# Substitutions in an antibody Fv against a glutaredoxin domain

The target was a glutaredoxin domain-containing protein, and the binder was an antibody Fv.

Target sequence: MKVEMYTLSTCPWCNKTKEFFKEKNIDFNYIDYDLADDEEKKRIIADMRQSAGQTSFPFVKIDDEVVVGYDIDKYEELIAKAS

Starting binder: VH: QVQLVQSGAEVKKPGSSVKVSCKASGGTISLNEISWVRQAPGQGLEWMGWILHAIGMKNYAQKFQGRVIITADESSNTAYMELNSLKSEDTAVYYCAKSGVGKKAGTGEDEYGGFAIWGQGTMVTVSS VL: DIVLTQTPLSLPVSLGDQASISCRSSQSLVNTNGNTFLHWYLQKPGQSPKLLIYKVSNRASGVPDRFSGSGSGTDFTLKISRVEAEDLGVYFCSQNIHEDSMTFGAGTKLELK

Predicted complex (target, then binder):
């Protein structure tokens, strides 16, 4: 199972999302948009748009599935599907 | 659930400006795109622009570029749309809207991409 | 801008009829990830638009299964298998494939004969 996310370094909901996956012992990668350089910021926005038709934080990918925002129930559903 | 509540109806003179507010409850306005859409009486829907306040990002429809200013205030959880140099053709109901966030437990469906949540609308009348 | 052309503009029906509404796009609405950002709304008089269908065929929360969406690329259809009184109103298609442009069709009024 591959977990990737776009976050803001100061966003409490983004931090709660990271803590959720840590508590589940699930490895994840993240990029803090607010700390990324301009080229990577453009790439992140483009990826959000192509994946979800909007930009929002946190932005979570679990394998091929996108979850827009902090949604524990959806994260658990997709984790169960991948297991 | 996120709710969007807009300010009340306004009557304006041509050449003046209007600023409509959109207060969010049950969610964080600054972390989400908030769009503005208008509808003239008996007409279709017209997208005006959006803001994602947390990253300072905005986009305006070309038709409104130079006349519309979309802003937000994180502390009051409120977005604003200001339209300047009003004309009679700007008489419309103005809506704020956002897409869904996939928070429907047990449904398995994500409601992103379309506008799942709308404000109640604000009638702005521009008359001489 | 991407133009969405709805047909018909007015659709008179009797309750219990099947209804079909077309939306045609001037450009493909499929992005590089294979997502198709075509949506349908119902607006009743004096109300805000209500999302019915998102991304071509997905029913929004609380939308009855008599509503279905289909299509691909540039050609899309909303169907109502058995029209009920609460289904009357104006139906809009919309697209948001690009971040700086969103457009709506002109609308289709579903009304009693």

The site ran from a hydrophobic patch (L8, C11, Y33, I45, F57) across R49–T55 to the strand around V68. Target residues carry no prefix; H: and L: mark the binder's heavy and light chains, each numbered sequentially. Every structure and outcome here was computed, and none came from an assay. Each variant was compared with the parent sequence, the best design up to that point.

## 1. H:V101G

With H:V101G, in CDR-H3, the predicted interface was better than the parent's. Valine and glycine alike only grazed V68, but H:G102 gained a backbone hydrogen bond to V68, and H:Y112 engaged V66. H:S99 lost its hydrogen bond to Q54, while H:D110 escaped the like charge of E65. Glycine's flexibility probably let the loop settle against the strand, and this variant became the parent sequence.

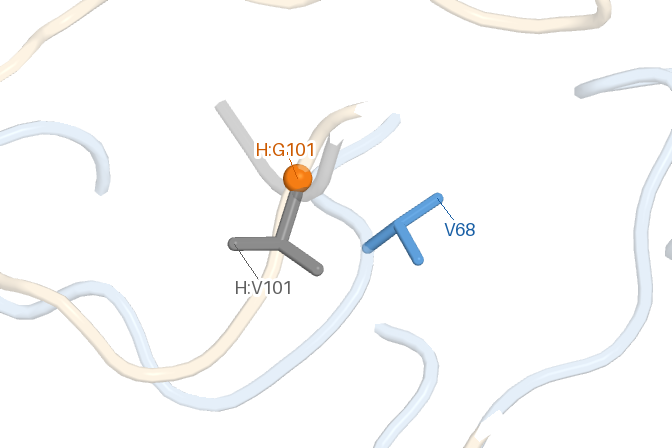
H:V101G near V68, with the old side chain gray, the new one orange and target residues blue. Only one of the repeated predictions is pictured each time, with dashes for its possible hydrogen bonds; the text goes by what most predictions agree on, which may be fewer bonds.

## 2. H:S99R and H:G102L

Once H:S99R and H:G102L were introduced, the binder was predicted to bind far more loosely. No reliable pose emerged. In the parent, the serine rested against Q54 and the glycine bonded to V68's backbone. Either larger side chain could have crowded CDR-H3.

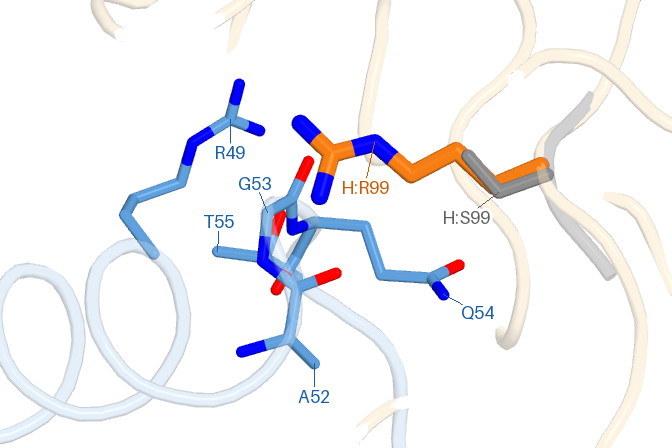
H:S99R overlaid on the parent's pose, near R49, Q54 and T55.

## 3. H:G100S and H:K103L

After H:G100S and H:K103L, the binder showed a large loss in predicted affinity and could not be placed with confidence. The glycine had only brushed Q54 and V68, and the lysine had no stable partner, so the contacts did not explain the loss.

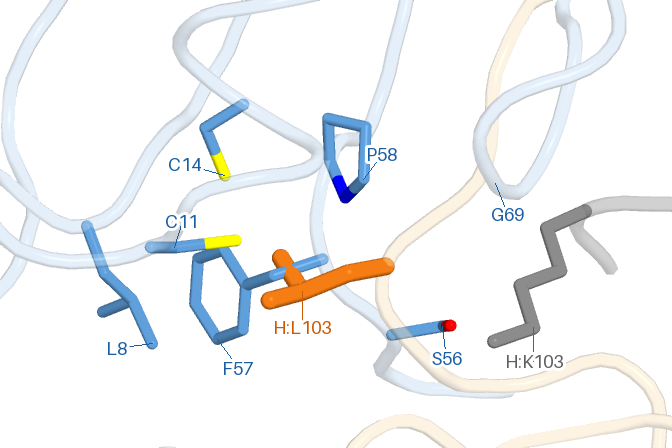
H:K103L overlaid on the parent's pose, near C11, C14 and F57.

## 4. L:E99W

L:E99W, in CDR-L3, sent predicted binding sharply down. Tryptophan lay against R49 as glutamate had, and H:E33 even gained a backbone hydrogen bond to T55. Perhaps a negative charge suited the arginine's surroundings better than a bulky ring.

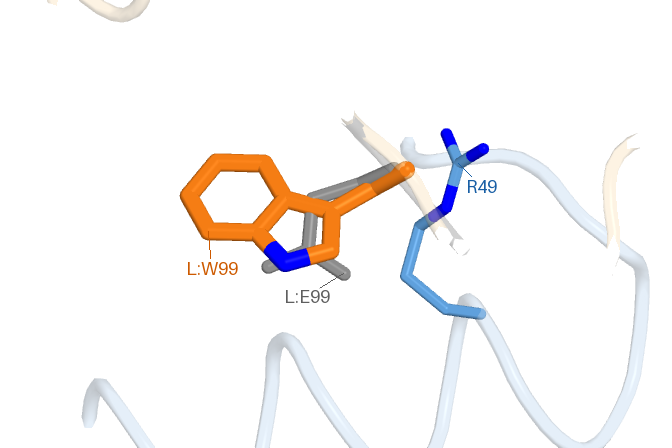
L:E99W beside R49.

## 5. H:I55F

The interface with H:I55F was predicted to be far worse than the parent's, and the pose became uncertain. This CDR-H2 isoleucine had nestled against L8, Y33 and F57. Phenylalanine is also hydrophobic, but its broad, rigid ring may not have fitted there.

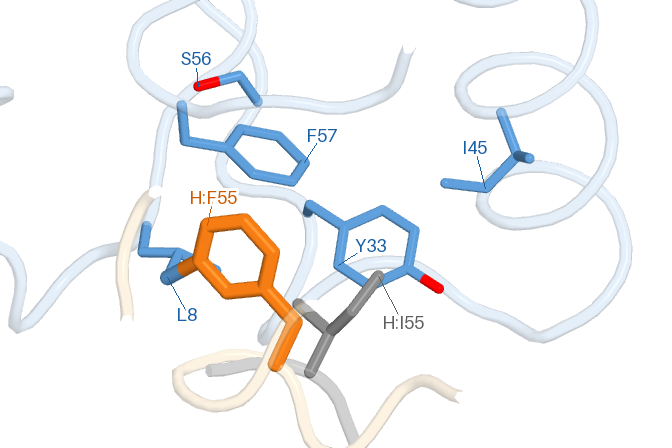
H:I55F among L8, Y33, I45 and F57.

## 6. L:N33D

With L:N33D in place, the binder was expected to hold the target much more weakly, and no dependable pose was found. The CDR-L1 asparagine had leaned on Q50. Aspartate has nearly the same shape, so its charge was the likely problem, possibly through repulsion from nearby D47.

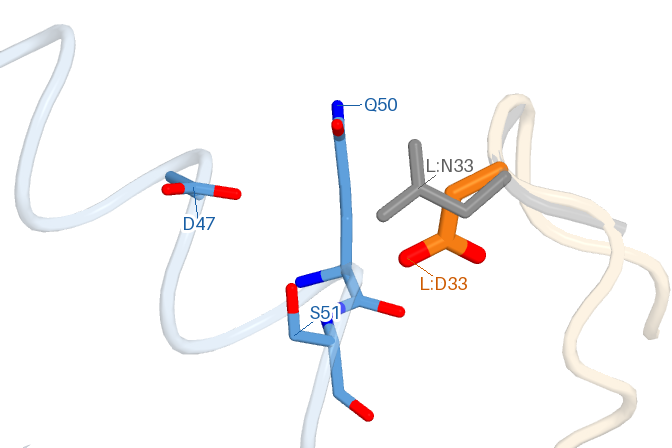
L:N33D overlaid on the parent's pose, near D47, Q50 and S51.

## 7. H:K104R and H:D110N

H:K104R and H:D110N together brought a gain in predicted affinity. Arginine formed a salt bridge with D73, where lysine had lacked a steady partner. Position 110 traded its salt bridge with K74 for packing on V67 and V68 and hydrogen bonds to D71 and V68's backbone, contacts suited to a neutral amide.

These gains apparently outweighed the hydrogen bonds lost from H:L31 and H:N32 to S56 and from H:Y112 to V66. Both substitutions entered the parent sequence.

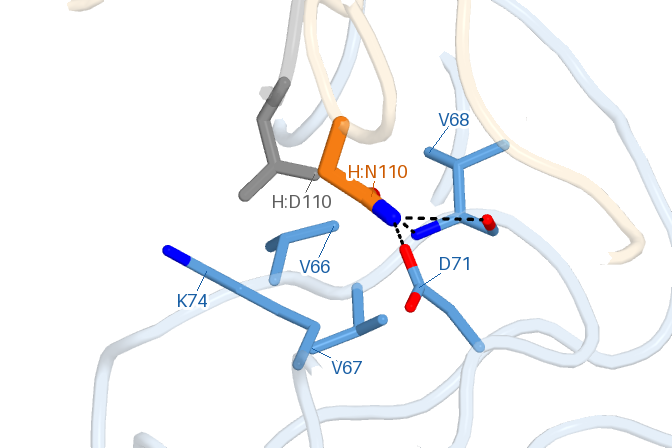
H:D110N near V67, V68, D71 and K74.

## 8. H:T28L and H:G102Y

For H:T28L with H:G102Y, modelled binding was down. In CDR-H1, leucine replaced threonine's hydrogen bond to W13 with packing. Tyrosine reached Y70, whereas glycine had merely skimmed D71, and H:G106 gained a backbone hydrogen bond to D73. The new contacts may not have repaid the lost bond or the lost flexibility.

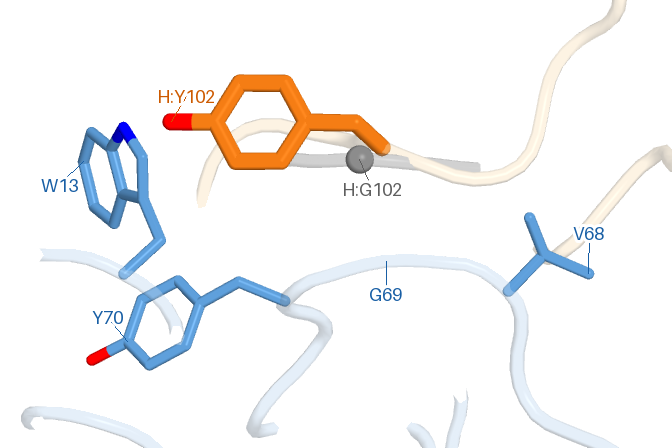
H:G102Y near W13, V68 and Y70.

## 9. H:N110K

H:N110K gave a much poorer predicted interface. The asparagine's contacts with V67, V68 and D71 vanished, and lysine lay against K74 instead. Lost hydrogen bonds and repulsion between positive charges plausibly explained the result, which a restored bond from H:Y112 to V66 did not offset.

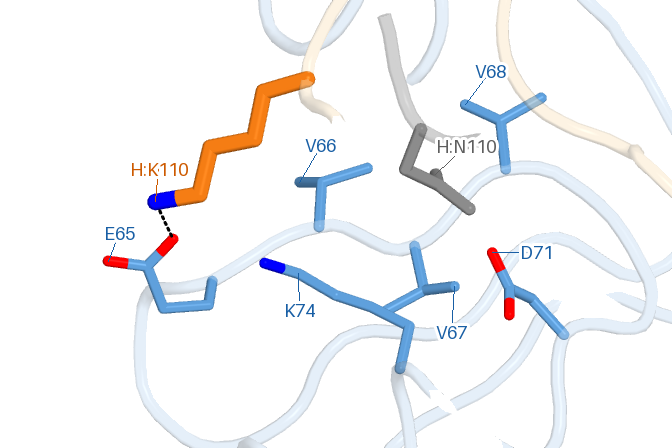
H:N110K near V68, D71 and K74.

## 10. H:Y112E and H:G113H

Once it carried H:Y112E and H:G113H, the binder was predicted to grip far less tightly. Tyrosine had covered A52, V66 and V68, but glutamate hardly reached Q54. Histidine packed on A52, which glycine had only brushed. Uncovering the nonpolar surface was a likely cost, although neither substitution was tried alone.

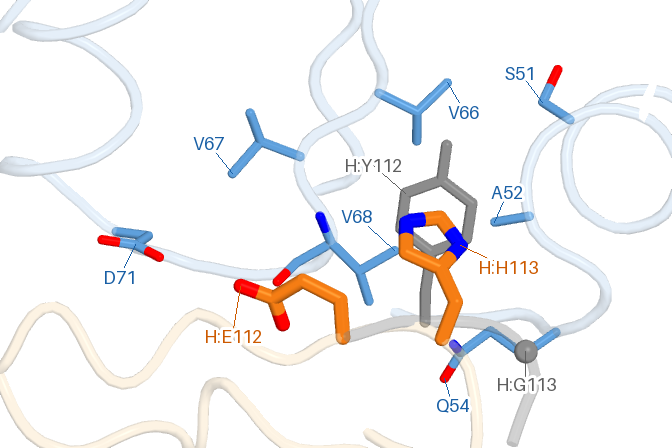
H:Y112E and H:G113H near A52, Q54, V66 and V68.

## 11. H:S99D and H:Y112N

After H:S99D and H:Y112N, predicted affinity fell steeply, leaving no trustworthy pose. The parent's serine hydrogen-bonded to Q54, and its tyrosine covered A52, V66 and V68. A second polar replacement for that ring again pointed to lost packing, but the new charge at position 99 could also have been responsible.

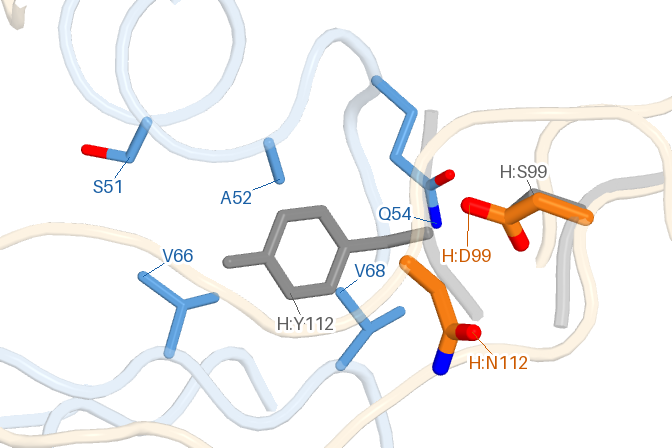
H:Y112N and H:S99D overlaid on the parent's pose, near A52, Q54, V66 and V68.

## 12. H:A105P and L:T32S

H:A105P with L:T32S moved predicted binding up. Neither alanine nor proline held a target contact, and serine gave up threonine's hydrogen bond to Q50. The gains appeared at H:N110, which now bonded to S51's backbone and packed on A52. Proline may have reshaped CDR-H3, though the two effects were not separated. Both substitutions were carried forward.

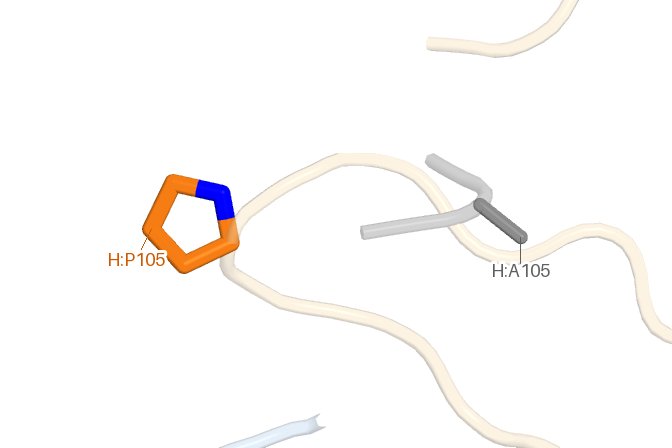
H:A105P, with the previous binder overlaid on the new pose and no target residue close enough to draw.

## 13. H:R104K

With the reversion H:R104K, the predicted interface was worse. In this parent, the arginine no longer bridged to D73 and only grazed W13; lysine made no lasting contact. H:N110 and H:Y112 shifted from S51 toward the V66–V68 strand, suggesting that arginine helped indirectly, through loop position.

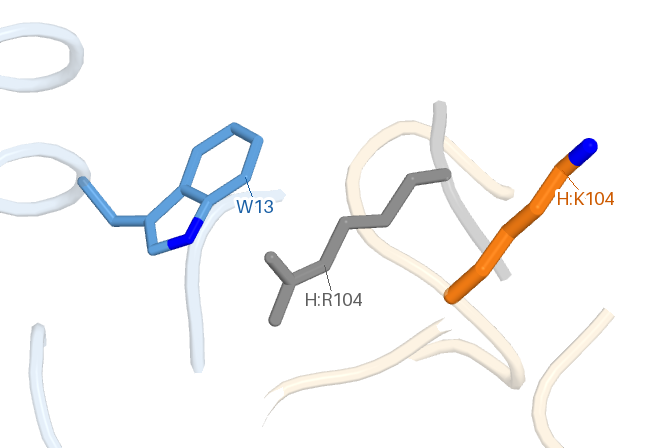
H:R104K near W13.

## 14. H:E33L

Once H:E33L was made, the binder was predicted to bind far more weakly, in a different pose. The CDR-H1 glutamate had formed a salt bridge with R49, packed on Q54 and T55, and hydrogen-bonded to T55's side chain and backbone. Leucine, which can form no such polar bonds, kept no steady contact, so this network probably anchored the binder.

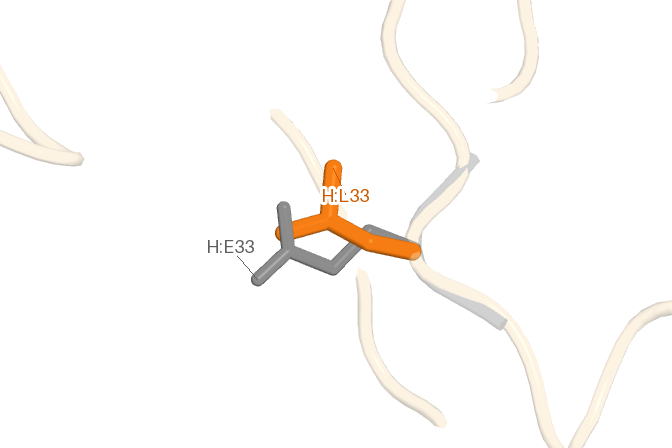
H:E33L, with the previous binder overlaid on the new pose and no target residue close enough to draw.

## 15. H:T28M and H:G106N

H:T28M and H:G106N led to a loss in computed affinity. Methionine packed on W13, which threonine by now scarcely touched, and asparagine, like glycine, only skimmed D73. H:G102 and H:N110 bonded to V68's backbone, but H:N110 left S51 and A52, and H:Y112 left S51. That shift may have been the cost.

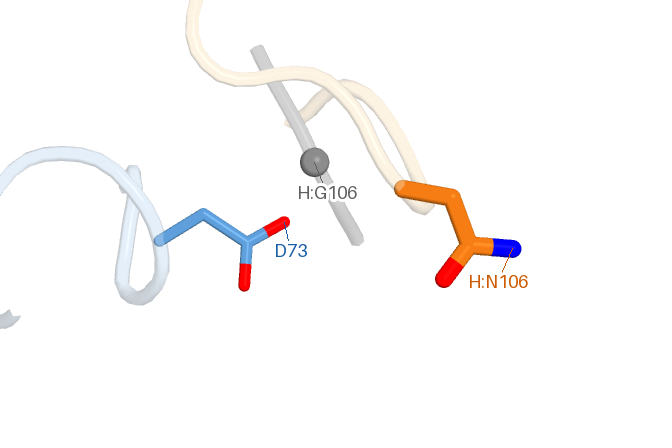
H:G106N near D73, with the previous binder overlaid on the new pose.

## 16. L:N96Q

L:N96Q, in CDR-L3, brought predicted binding down. Glutamine kept the hydrogen bond to G53's backbone, while L:S32 gained one to Q50 and L:F37 packed on A52. Yet H:N110 and H:Y112 again lost their hold on S51, and H:N110 left A52. The longer side chain may have nudged neighbouring loops.

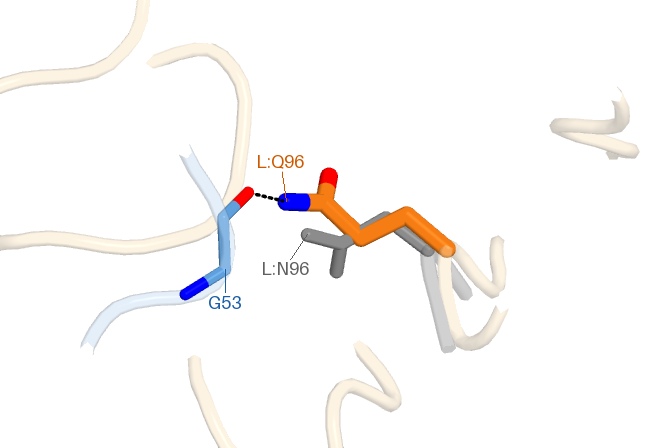
L:N96Q beside G53.

## What the predictions favor

The best design was variant 12, combining H:V101G, H:K104R, H:A105P, H:D110N and L:T32S. It had a confidently modelled interface and was predicted to bind far better than the start.

Final sequence: VH: QVQLVQSGAEVKKPGSSVKVSCKASGGTISLNEISWVRQAPGQGLEWMGWILHAIGMKNYAQKFQGRVIITADESSNTAYMELNSLKSEDTAVYYCAKSGGGKRPGTGENEYGGFAIWGQGTMVTVSS VL: DIVLTQTPLSLPVSLGDQASISCRSSQSLVNSNGNTFLHWYLQKPGQSPKLLIYKVSNRASGVPDRFSGSGSGTDFTLKISRVEAEDLGVYFCSQNIHEDSMTFGAGTKLELK

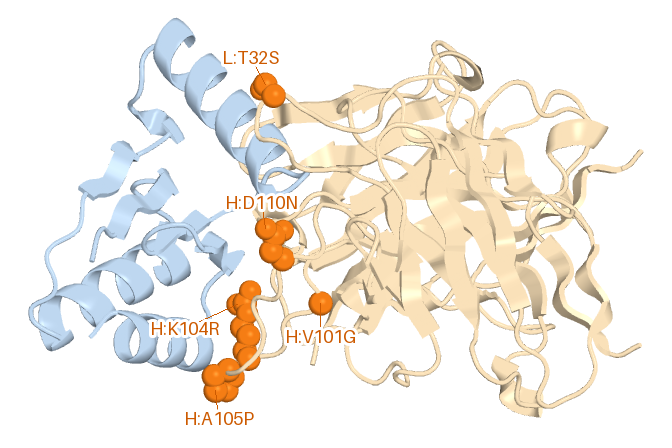
The final complex, with the target pale blue, the binder pale orange and side chains changed from the start as orange spheres.

The predictions favored an acidic anchor, H:E33, against R49 and T55, with glutamate also kept at L:99. Aliphatic H:L31, H:L52, H:I55 and H:M57 covered the hydrophobic patch around F57. Neutral amides at L:31, L:33, L:35 and L:96 met Q50 and G53.

In CDR-H3, the predictions favored glycine at H:101, arginine at H:104, a small polar H:S99 against Q54, a neutral H:N110 and an aromatic H:Y112. The last two engaged S51 and A52, while H:G108 and H:G113 bonded through their backbones to V68 and A52.

They disfavored large rings at H:55 and L:99, a longer amide at L:96, a negative charge at L:33, a positive charge at H:110 and loss of the H:33 carboxylate. Every variant that enlarged a CDR-H3 glycine also fared worse, though always alongside a second substitution.